# Tuning an antibody against a bacterial DUF2267 protein

The target is a bacterial protein containing DUF2267, a domain of unknown function. The site covers a helical stretch of mixed greasy and charged residues, the acidic loop that follows, and several nearby arginines.

Target sequence: MAMHVAAFEKTIEKSNAWIRELMQDLEWNDPQRAYRALRVVLHALRDHLPLGETAQLGAQLPMLLRGLYFEGWRPADRLAKERHEADFLLRVAEYFDNDSELETVGDLSRMVSAVFRILSRHVSRGEIADIVHLLPRELREYWA

Starting antibody Fv: VH: EVQLVQSGPELKKPGASVKVSCKASGYTSTLHLMNWVRQAPGQGLEWMGWIFVAMAYPTYADDFKGRFVFSLDTSVSTAYLQISSLKAEDTAVYYCERDHGTDNWGQGTLVTVSS VL: DIQVTQSPSSLSASVGDRVTITCITSTDDEVRINWYQQKPGKVPKLLISGDNSLQPGVPSRFSGSGSGTDFTLTISSLQPEDVATYYCLQKYEGLSTFGQGTKVEIK

The predicted pose of the binder on its target:
Amino acid sequence: MAMHVAAFEKTIEKSNAWIRELMQDLEWNDPQRAYRALRVVLHALRDHLPLGETAQLGAQLPMLLRGLYFEGWRPADRLAKERHEADFLLRVAEYFDNDSELETVGDLSRMVSAVFRILSRHVSRGEIADIVHLLPRELREYWA
Amino acid sequence: EVQLVQSGPELKKPGASVKVSCKASGYTSTLHLMNWVRQAPGQGLEWMGWIFVAMAYPTYADDFKGRFVFSLDTSVSTAYLQISSLKAEDTAVYYCERDHGTDNWGQGTLVTVSS
Amino acid sequence: DIQVTQSPSSLSASVGDRVTITCITSTDDEVRINWYQQKPGKVPKLLISGDNSLQPGVPSRFSGSGSGTDFTLTISSLQPEDVATYYCLQKYEGLSTFGQGTKVEIK
């Protein structure tokens, strides 16, 4: 008999709603693919924000996605990044290295922007404004 | 179909430089990571790093920071590995490998460094 | 720190034997393991990608598994054409590290 905890069921429902929104925005039919996109973009964003802002964004995520967002986070191991956009897109491309349907930087940019739009719909306007202000200039354009 | 064709073998003296080329046939996507892998005679594989083709953004393994430079010439669909100040321990076969959807390896380039 | 330990360094087995090769990773956090085969005189070939997916054209007798820091390549029934050196590649935080290799021979 499976154990049911209401909070766990609720966070699954909320997290699946984000996945469905992302699939709709990207016109994708594979929820696992959308999950991978959400995961890698959240991780890249987490690692391109100041530590305090990373934590503040995490506080506004559904509980399950917050766990995902912090998975593998090593704040003490952050390195200087000379080419923030290139590093950001490398993280995404490397994670999707087995996805031959992604062929151009435009494909990656559309994916990243779609995830950022999901964040804008669910995270407070104040927090989104803080994130956009703190991002390197080249990455801010993905929120447009 | 993607194929990776590397330049021919090189015989060099210590202190010289070498530039190994890796030309992609059927090269249409820019999202792939072009890896460089070294194999010294009788030894195992060593990952040297990669270059993110779309952004010409190299990443080097720690042991390959310094004398080793990855670069691209997209006009001829070619990746390059340049090694400066060659040492005898640089003697190896050098492979390029494409990592995007499918796995494609170059045939390898033997670089021999001897006095 | 980014070391990966592959064992055994060599093995000899009979046709039909079950063969296992192990990689111990430097961390249990977001590590992915690729498995490569290199036959004598040939270039390496990817067998299994980091999600334990078997590459196209690779026989089903090859499988990958792992948990924590321990990752295993299994050949369920060794065949003569499987004579090769096998390598794991640890992928972690944008860096990769090959294991030392395992040379597989037929008795």

Numbering is sequential along each chain. Every structure and binding change here comes from computer prediction, and none was measured in the lab.

## Heavy-chain L33Y and F52Y

What happens with tyrosine at both positions?

Result: Predicted affinity falls steeply from the starting design. Heavy-chain L33 originally rests on target L90 and E94, and F52 on target L89, L90 and A93. The variant has no reliable pose. Extra bulk or buried hydroxyls may disrupt this largely nonpolar patch, but either mutation could be responsible.

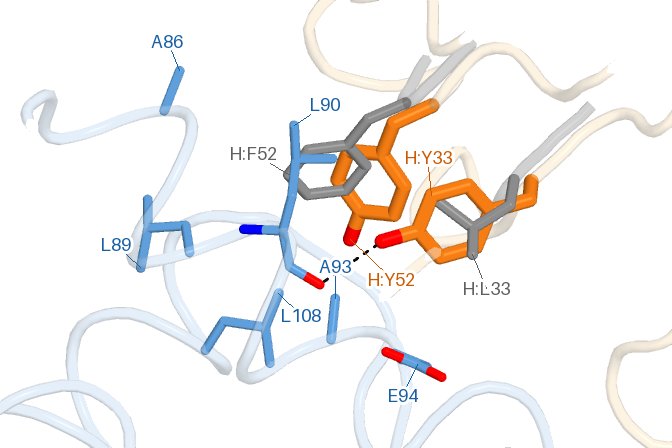
Heavy-chain L33Y and F52Y near target L89, L90, A93 and E94, with old side chains gray, new ones orange and target residues blue. Dashes in these pictures mark polar contacts in a single prediction; only those that persist from model to model count as bonds in the text.

## Heavy-chain S29G and F52D

How does the start respond to glycine and aspartate?

Result: The modelled interaction gets much weaker. Heavy-chain S29 had hydrogen-bonded to the backbone of target E103, and the variant cannot be placed with confidence. Glycine removes a hydroxyl, while aspartate would bring a charge to the greasy surface F52 covered. Both could be costly.

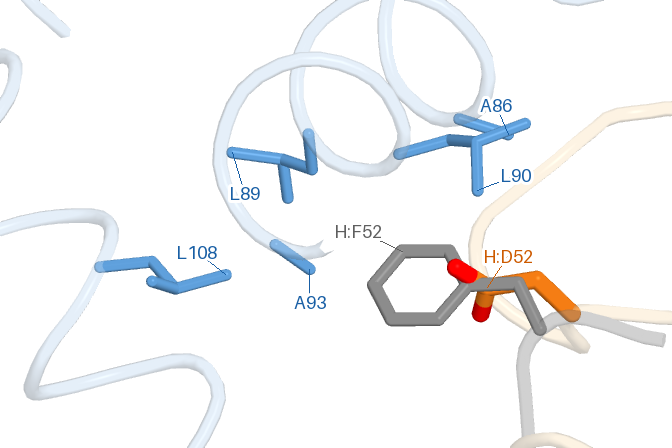
Heavy-chain F52D, overlaid on the earlier pose, near target L89, L90 and A93.

## Heavy-chain L31V and D99I

What do branched side chains do in CDR-H1 and CDR-H3?

Result: Predicted affinity is higher, and both mutations are carried forward. Heavy-chain V31 keeps leucine's contacts with target E103, T104, V105 and L108, losing L102. Heavy-chain D99 had sat close to target D97, acid against acid, and isoleucine now lies against that residue. Relieving this repulsion is a plausible cause, though neither mutation is tested alone.

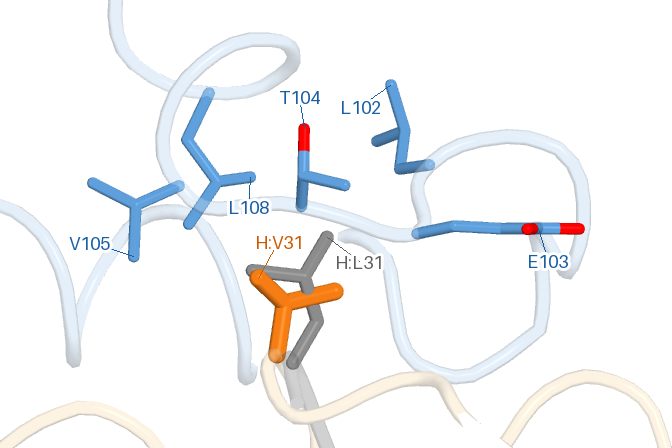
Heavy-chain L31V beside target L102, E103, T104, V105 and L108.

## Heavy-chain L33K and Y57R

How do positive charges fare opposite the target's acids?

Result: A large predicted loss against the best design so far. Heavy-chain K33 forms a salt bridge with target D97, and R57 pairs with target E82 and D87. However, both abandon target L90, and tyrosine's contact with target A86 goes too. The new salt bridges apparently cannot replace that packing.

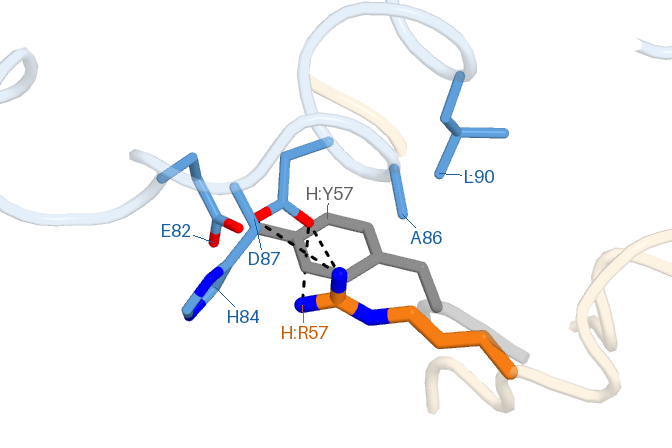
Heavy-chain Y57R near target E82, A86, D87 and L90.

## Heavy-chain Y57G and light-chain S49Q

What follows from shrinking one side chain and lengthening another?

Result: The pair is predicted to impair binding severely. Heavy-chain Y57 had covered target A86, D87 and L90, whereas light-chain S49 only grazed target N98. With no dependable pose to inspect, the missing ring is the likelier suspect but remains unproven.

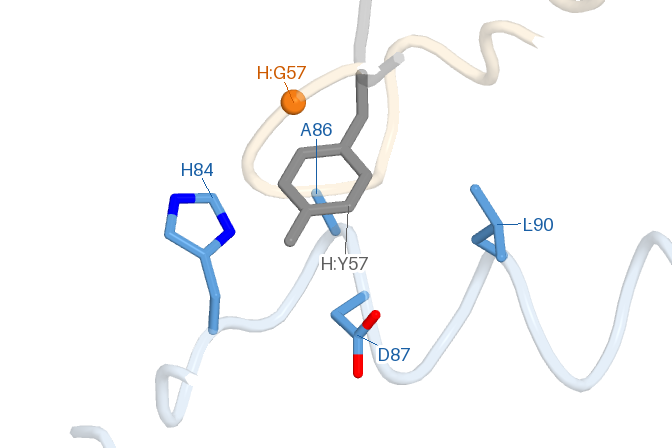
Heavy-chain Y57G, overlaid on the earlier pose, near target A86, D87 and L90.

## Heavy-chain F52V and light-chain Y92I

Can aliphatic side chains stand in for these aromatics?

Result: Predicted affinity is far lower. Heavy-chain F52 had spanned target L89, L90 and A93, and light-chain Y92 had leaned on target R74. The new arrangement is uncertain, but smaller branched residues may leave gaps where the flat rings lay.

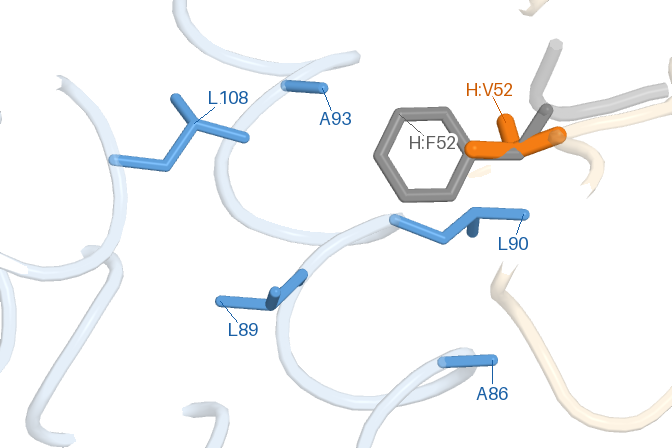
Heavy-chain F52V, overlaid on the earlier pose, near target L89, L90 and A93.

## Heavy-chain A54E

What does glutamate do at the edge of CDR-H2?

Result: The modelled interaction weakens. Alanine only brushed target V105, and glutamate makes fuller contact with it. A charge beside a nonpolar residue may cost more than the contact earns. Elsewhere, light-chain E93 loses its salt bridge to target R46.

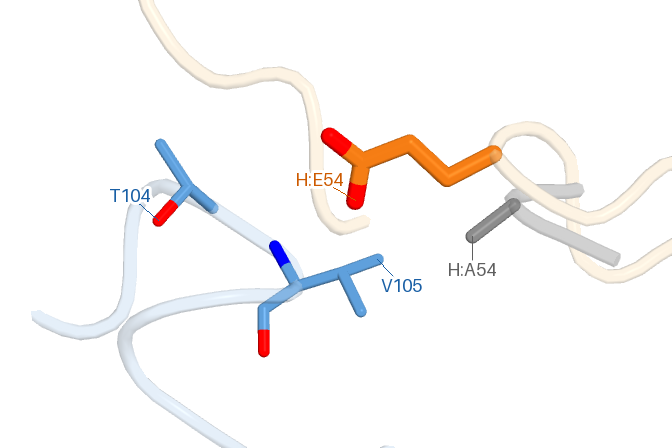
Heavy-chain A54E beside target T104 and V105.

## Heavy-chain H100Y

How does a larger ring sit in CDR-H3?

Result: Predicted affinity drops. Tyrosine keeps histidine's hydrogen bond to the backbone of target L102, but trades contact with target S100 for D97 and L102. The contacts offer no clear explanation for the loss.

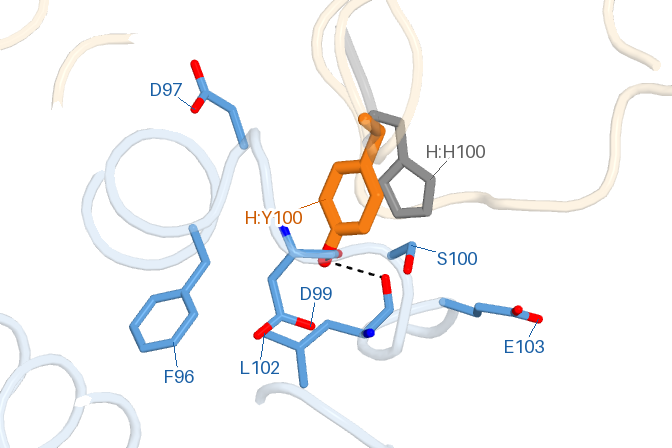
Heavy-chain H100Y among target D97, S100 and L102.

## Heavy-chain M55K and light-chain E30D

What comes of adding a lysine and shortening an acid?

Result: Predicted binding is essentially unchanged, and the pair is not kept. Heavy-chain K55 retains methionine's contact with target A86 and forms a salt bridge with target E85. Light-chain D30 still pairs with target R39 but withdraws from target E71, losing both a hydrogen bond and a like-charge encounter. These effects may cancel.

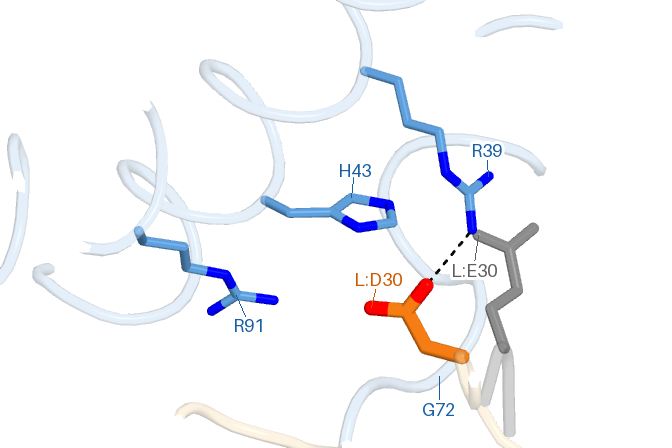
Light-chain E30D near target R39 and H43, with the old binder overlaid on the new pose.

## Heavy-chain L33H and light-chain E93D

How do histidine and a shorter CDR-L3 acid work together?

Result: Predicted affinity is lower. Heavy-chain H33 keeps leucine's contacts and adds a hydrogen bond to the backbone of target L90, but neighboring W50 loses touch with that residue. Light-chain D93 gives up glutamate's salt bridges to target R46, R78 and R91 while staying near the acidic target D47. Either change could explain the loss.

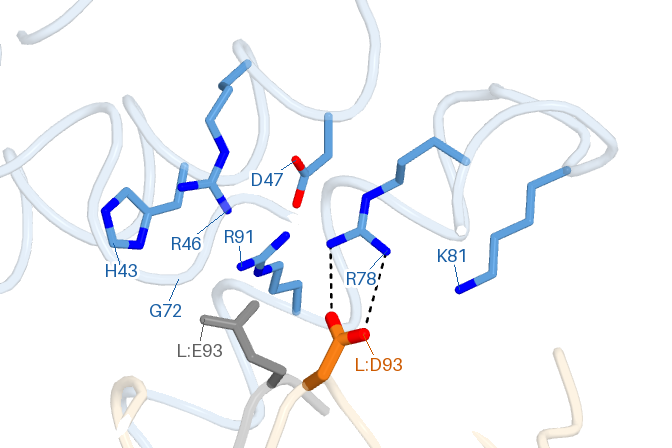
Light-chain E93D near target R46, D47, R78 and R91.

## Heavy-chain F52W and light-chain E93Q

What about a bigger aromatic paired with a neutral amide?

Result: The modelled interaction holds about level, so the best design so far stands. Heavy-chain W52 retains target L89, L90 and A93 and reaches L108. Light-chain Q93 loses the salt bridges but also the repulsion from target D47. Tryptophan appears tolerated, and those bridges may be dispensable.

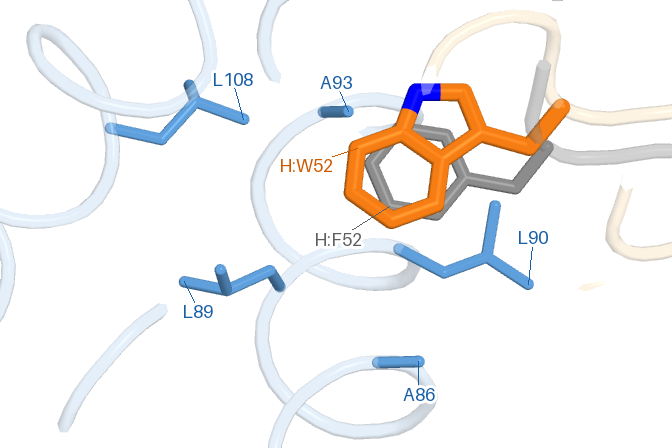
Heavy-chain F52W against target L89, L90, A93 and L108.

## Light-chain E30D and S49F

How does the shorter acid fare alongside a framework phenylalanine?

Result: A predicted gain, and both mutations are kept. Light-chain D30 holds target R39, leaves target E71 and hydrogen-bonds to target Y95. Light-chain F49 settles against target N98, which serine hardly reached. Heavy-chain I99 and G101 shift from target D97 to N98, and light-chain Q55 hydrogen-bonds to N98 too. Since E30D brought no gain alongside M55K, this cluster is a plausible cause, although S49F is not isolated.

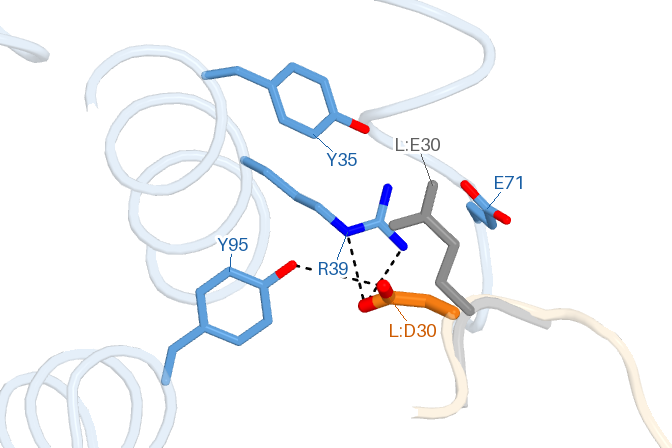
Light-chain E30D near target R39, E71 and Y95.

## Heavy-chain F52L

Can leucine do phenylalanine's job?

Result: Predicted affinity falls sharply. Leucine still touches target L90 and A93 but misses L89, and heavy-chain L33 loses target L90. Because this mutation stands alone, it is the clearest sign that greasiness is insufficient here and that a broad ring matters.

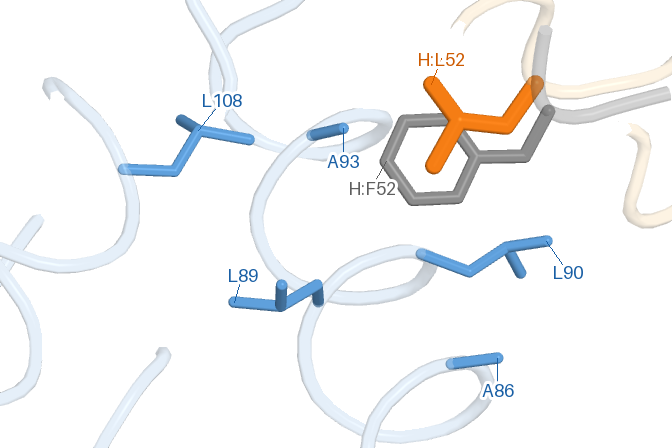
Heavy-chain F52L beside target L89, L90 and A93.

## Light-chain G94L

What happens when a CDR-L3 glycine gains a side chain?

Result: The modelled interaction gets stronger, and G94L is carried forward. Glycine scarcely met target E94, while leucine nestles against target L90, R91 and E94. It probably fills empty space, extending the packing around target L90 enough to outweigh the lost hydrogen bond between light-chain D30 and target Y95.

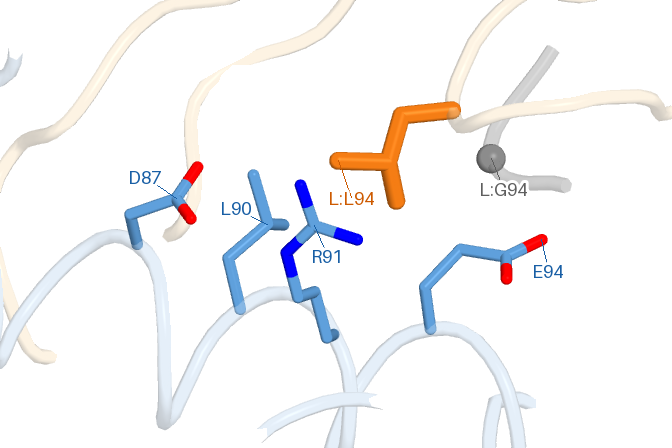
Light-chain G94L against target L90, R91 and E94.

## Heavy-chain V31Y and I99Q

How do larger, more polar residues fare at these positions?

Result: They are predicted to impair binding. Heavy-chain Y31 adds contacts with target A93 and V105 and a hydrogen bond to the backbone of target L102. Heavy-chain Q99, however, only skims target N98, whose hydrogen bonds to heavy-chain G101 and light-chain Q55 disappear. Loosening that cluster may outweigh the added contacts.

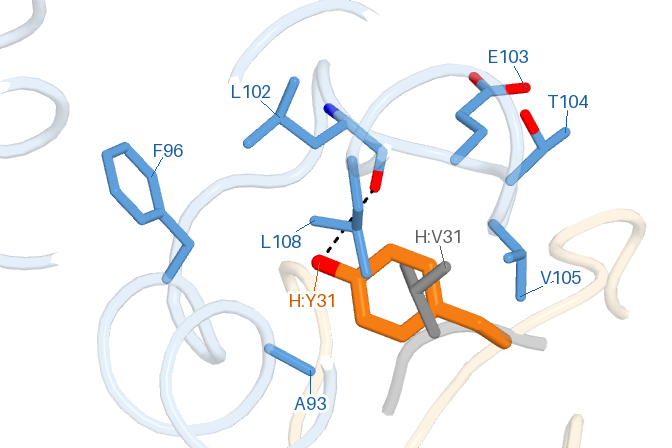
Heavy-chain V31Y among target A93, L102, E103, V105 and L108.

## Heavy-chain V31L and light-chain R32I

What if leucine returns and a CDR-L1 arginine becomes isoleucine?

Result: Predicted affinity is much lower. Heavy-chain L31 keeps valine's contacts and adds target V105. Light-chain R32 had paired with target E94 and rested on Y95, but isoleucine finds no lasting partner. The heavy chain also loses its hold on target N98. Since leucine sat comfortably in the starting pose, losing the arginine seems the likelier cause.

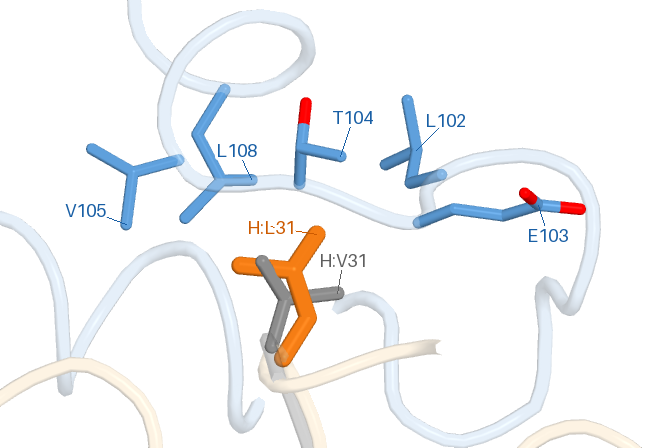
Heavy-chain V31L beside target L102, E103, T104, V105 and L108.

## Heavy-chain A54K and T59V

What do lysine and valine do at lightly engaged CDR-H2 positions?

Result: The predicted loss is large. Heavy-chain K54 presses on target V105, while V59 loses threonine's faint contact with target L90. Heavy-chain L33 also leaves target L90, and Y57 leaves target A86 and D87. As with A54E, a long charged side chain may fit poorly, though T59V could contribute.

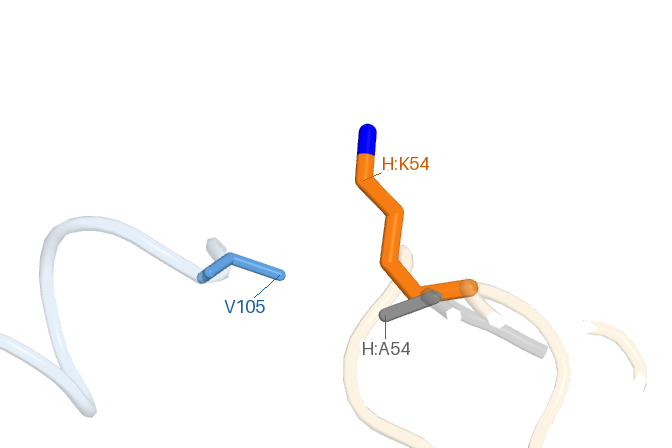
Heavy-chain A54K beside target V105.

## The resulting design

The best design overall carries heavy-chain L31V and D99I with light-chain E30D, S49F and G94L. Its predicted affinity is far higher than the start's, and its interface is modelled with confidence.

Final sequence: VH: EVQLVQSGPELKKPGASVKVSCKASGYTSTVHLMNWVRQAPGQGLEWMGWIFVAMAYPTYADDFKGRFVFSLDTSVSTAYLQISSLKAEDTAVYYCERIHGTDNWGQGTLVTVSS VL: DIQVTQSPSSLSASVGDRVTITCITSTDDDVRINWYQQKPGKVPKLLIFGDNSLQPGVPSRFSGSGSGTDFTLTISSLQPEDVATYYCLQKYELLSTFGQGTKVEIK

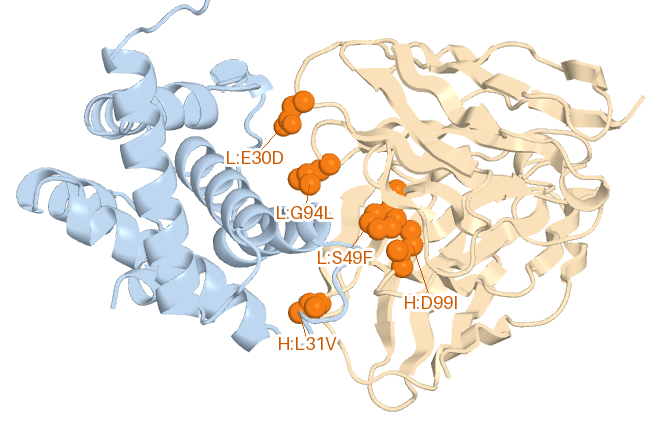
The final complex, with the target pale blue, the binder pale orange and side chains that differ from the start as orange spheres.

## What this target wants

The predictions favor close packing around target L90 and its helical neighbors. That means a large nonpolar aromatic at heavy-chain 52, either phenylalanine or possibly tryptophan, supported by heavy-chain L33, W50 and Y57 and a leucine at light-chain 94.

Along the target's acidic loop, they favor heavy-chain V31 and H100 near target L102, and nonpolar side chains at heavy-chain 99 and light-chain 49 around target N98. The support for positions 31, 99 and 49 comes only from paired mutations. Among the charges, light-chain R32 opposite target E94 looks worth keeping, as does an acid at light-chain 30 facing target R39.

The predictions argue against shrinking heavy-chain F52, putting long charged residues at heavy-chain 54, or leaving an acid beside target D97. They also discourage trading helix packing for salt bridges, even where the new charges find partners.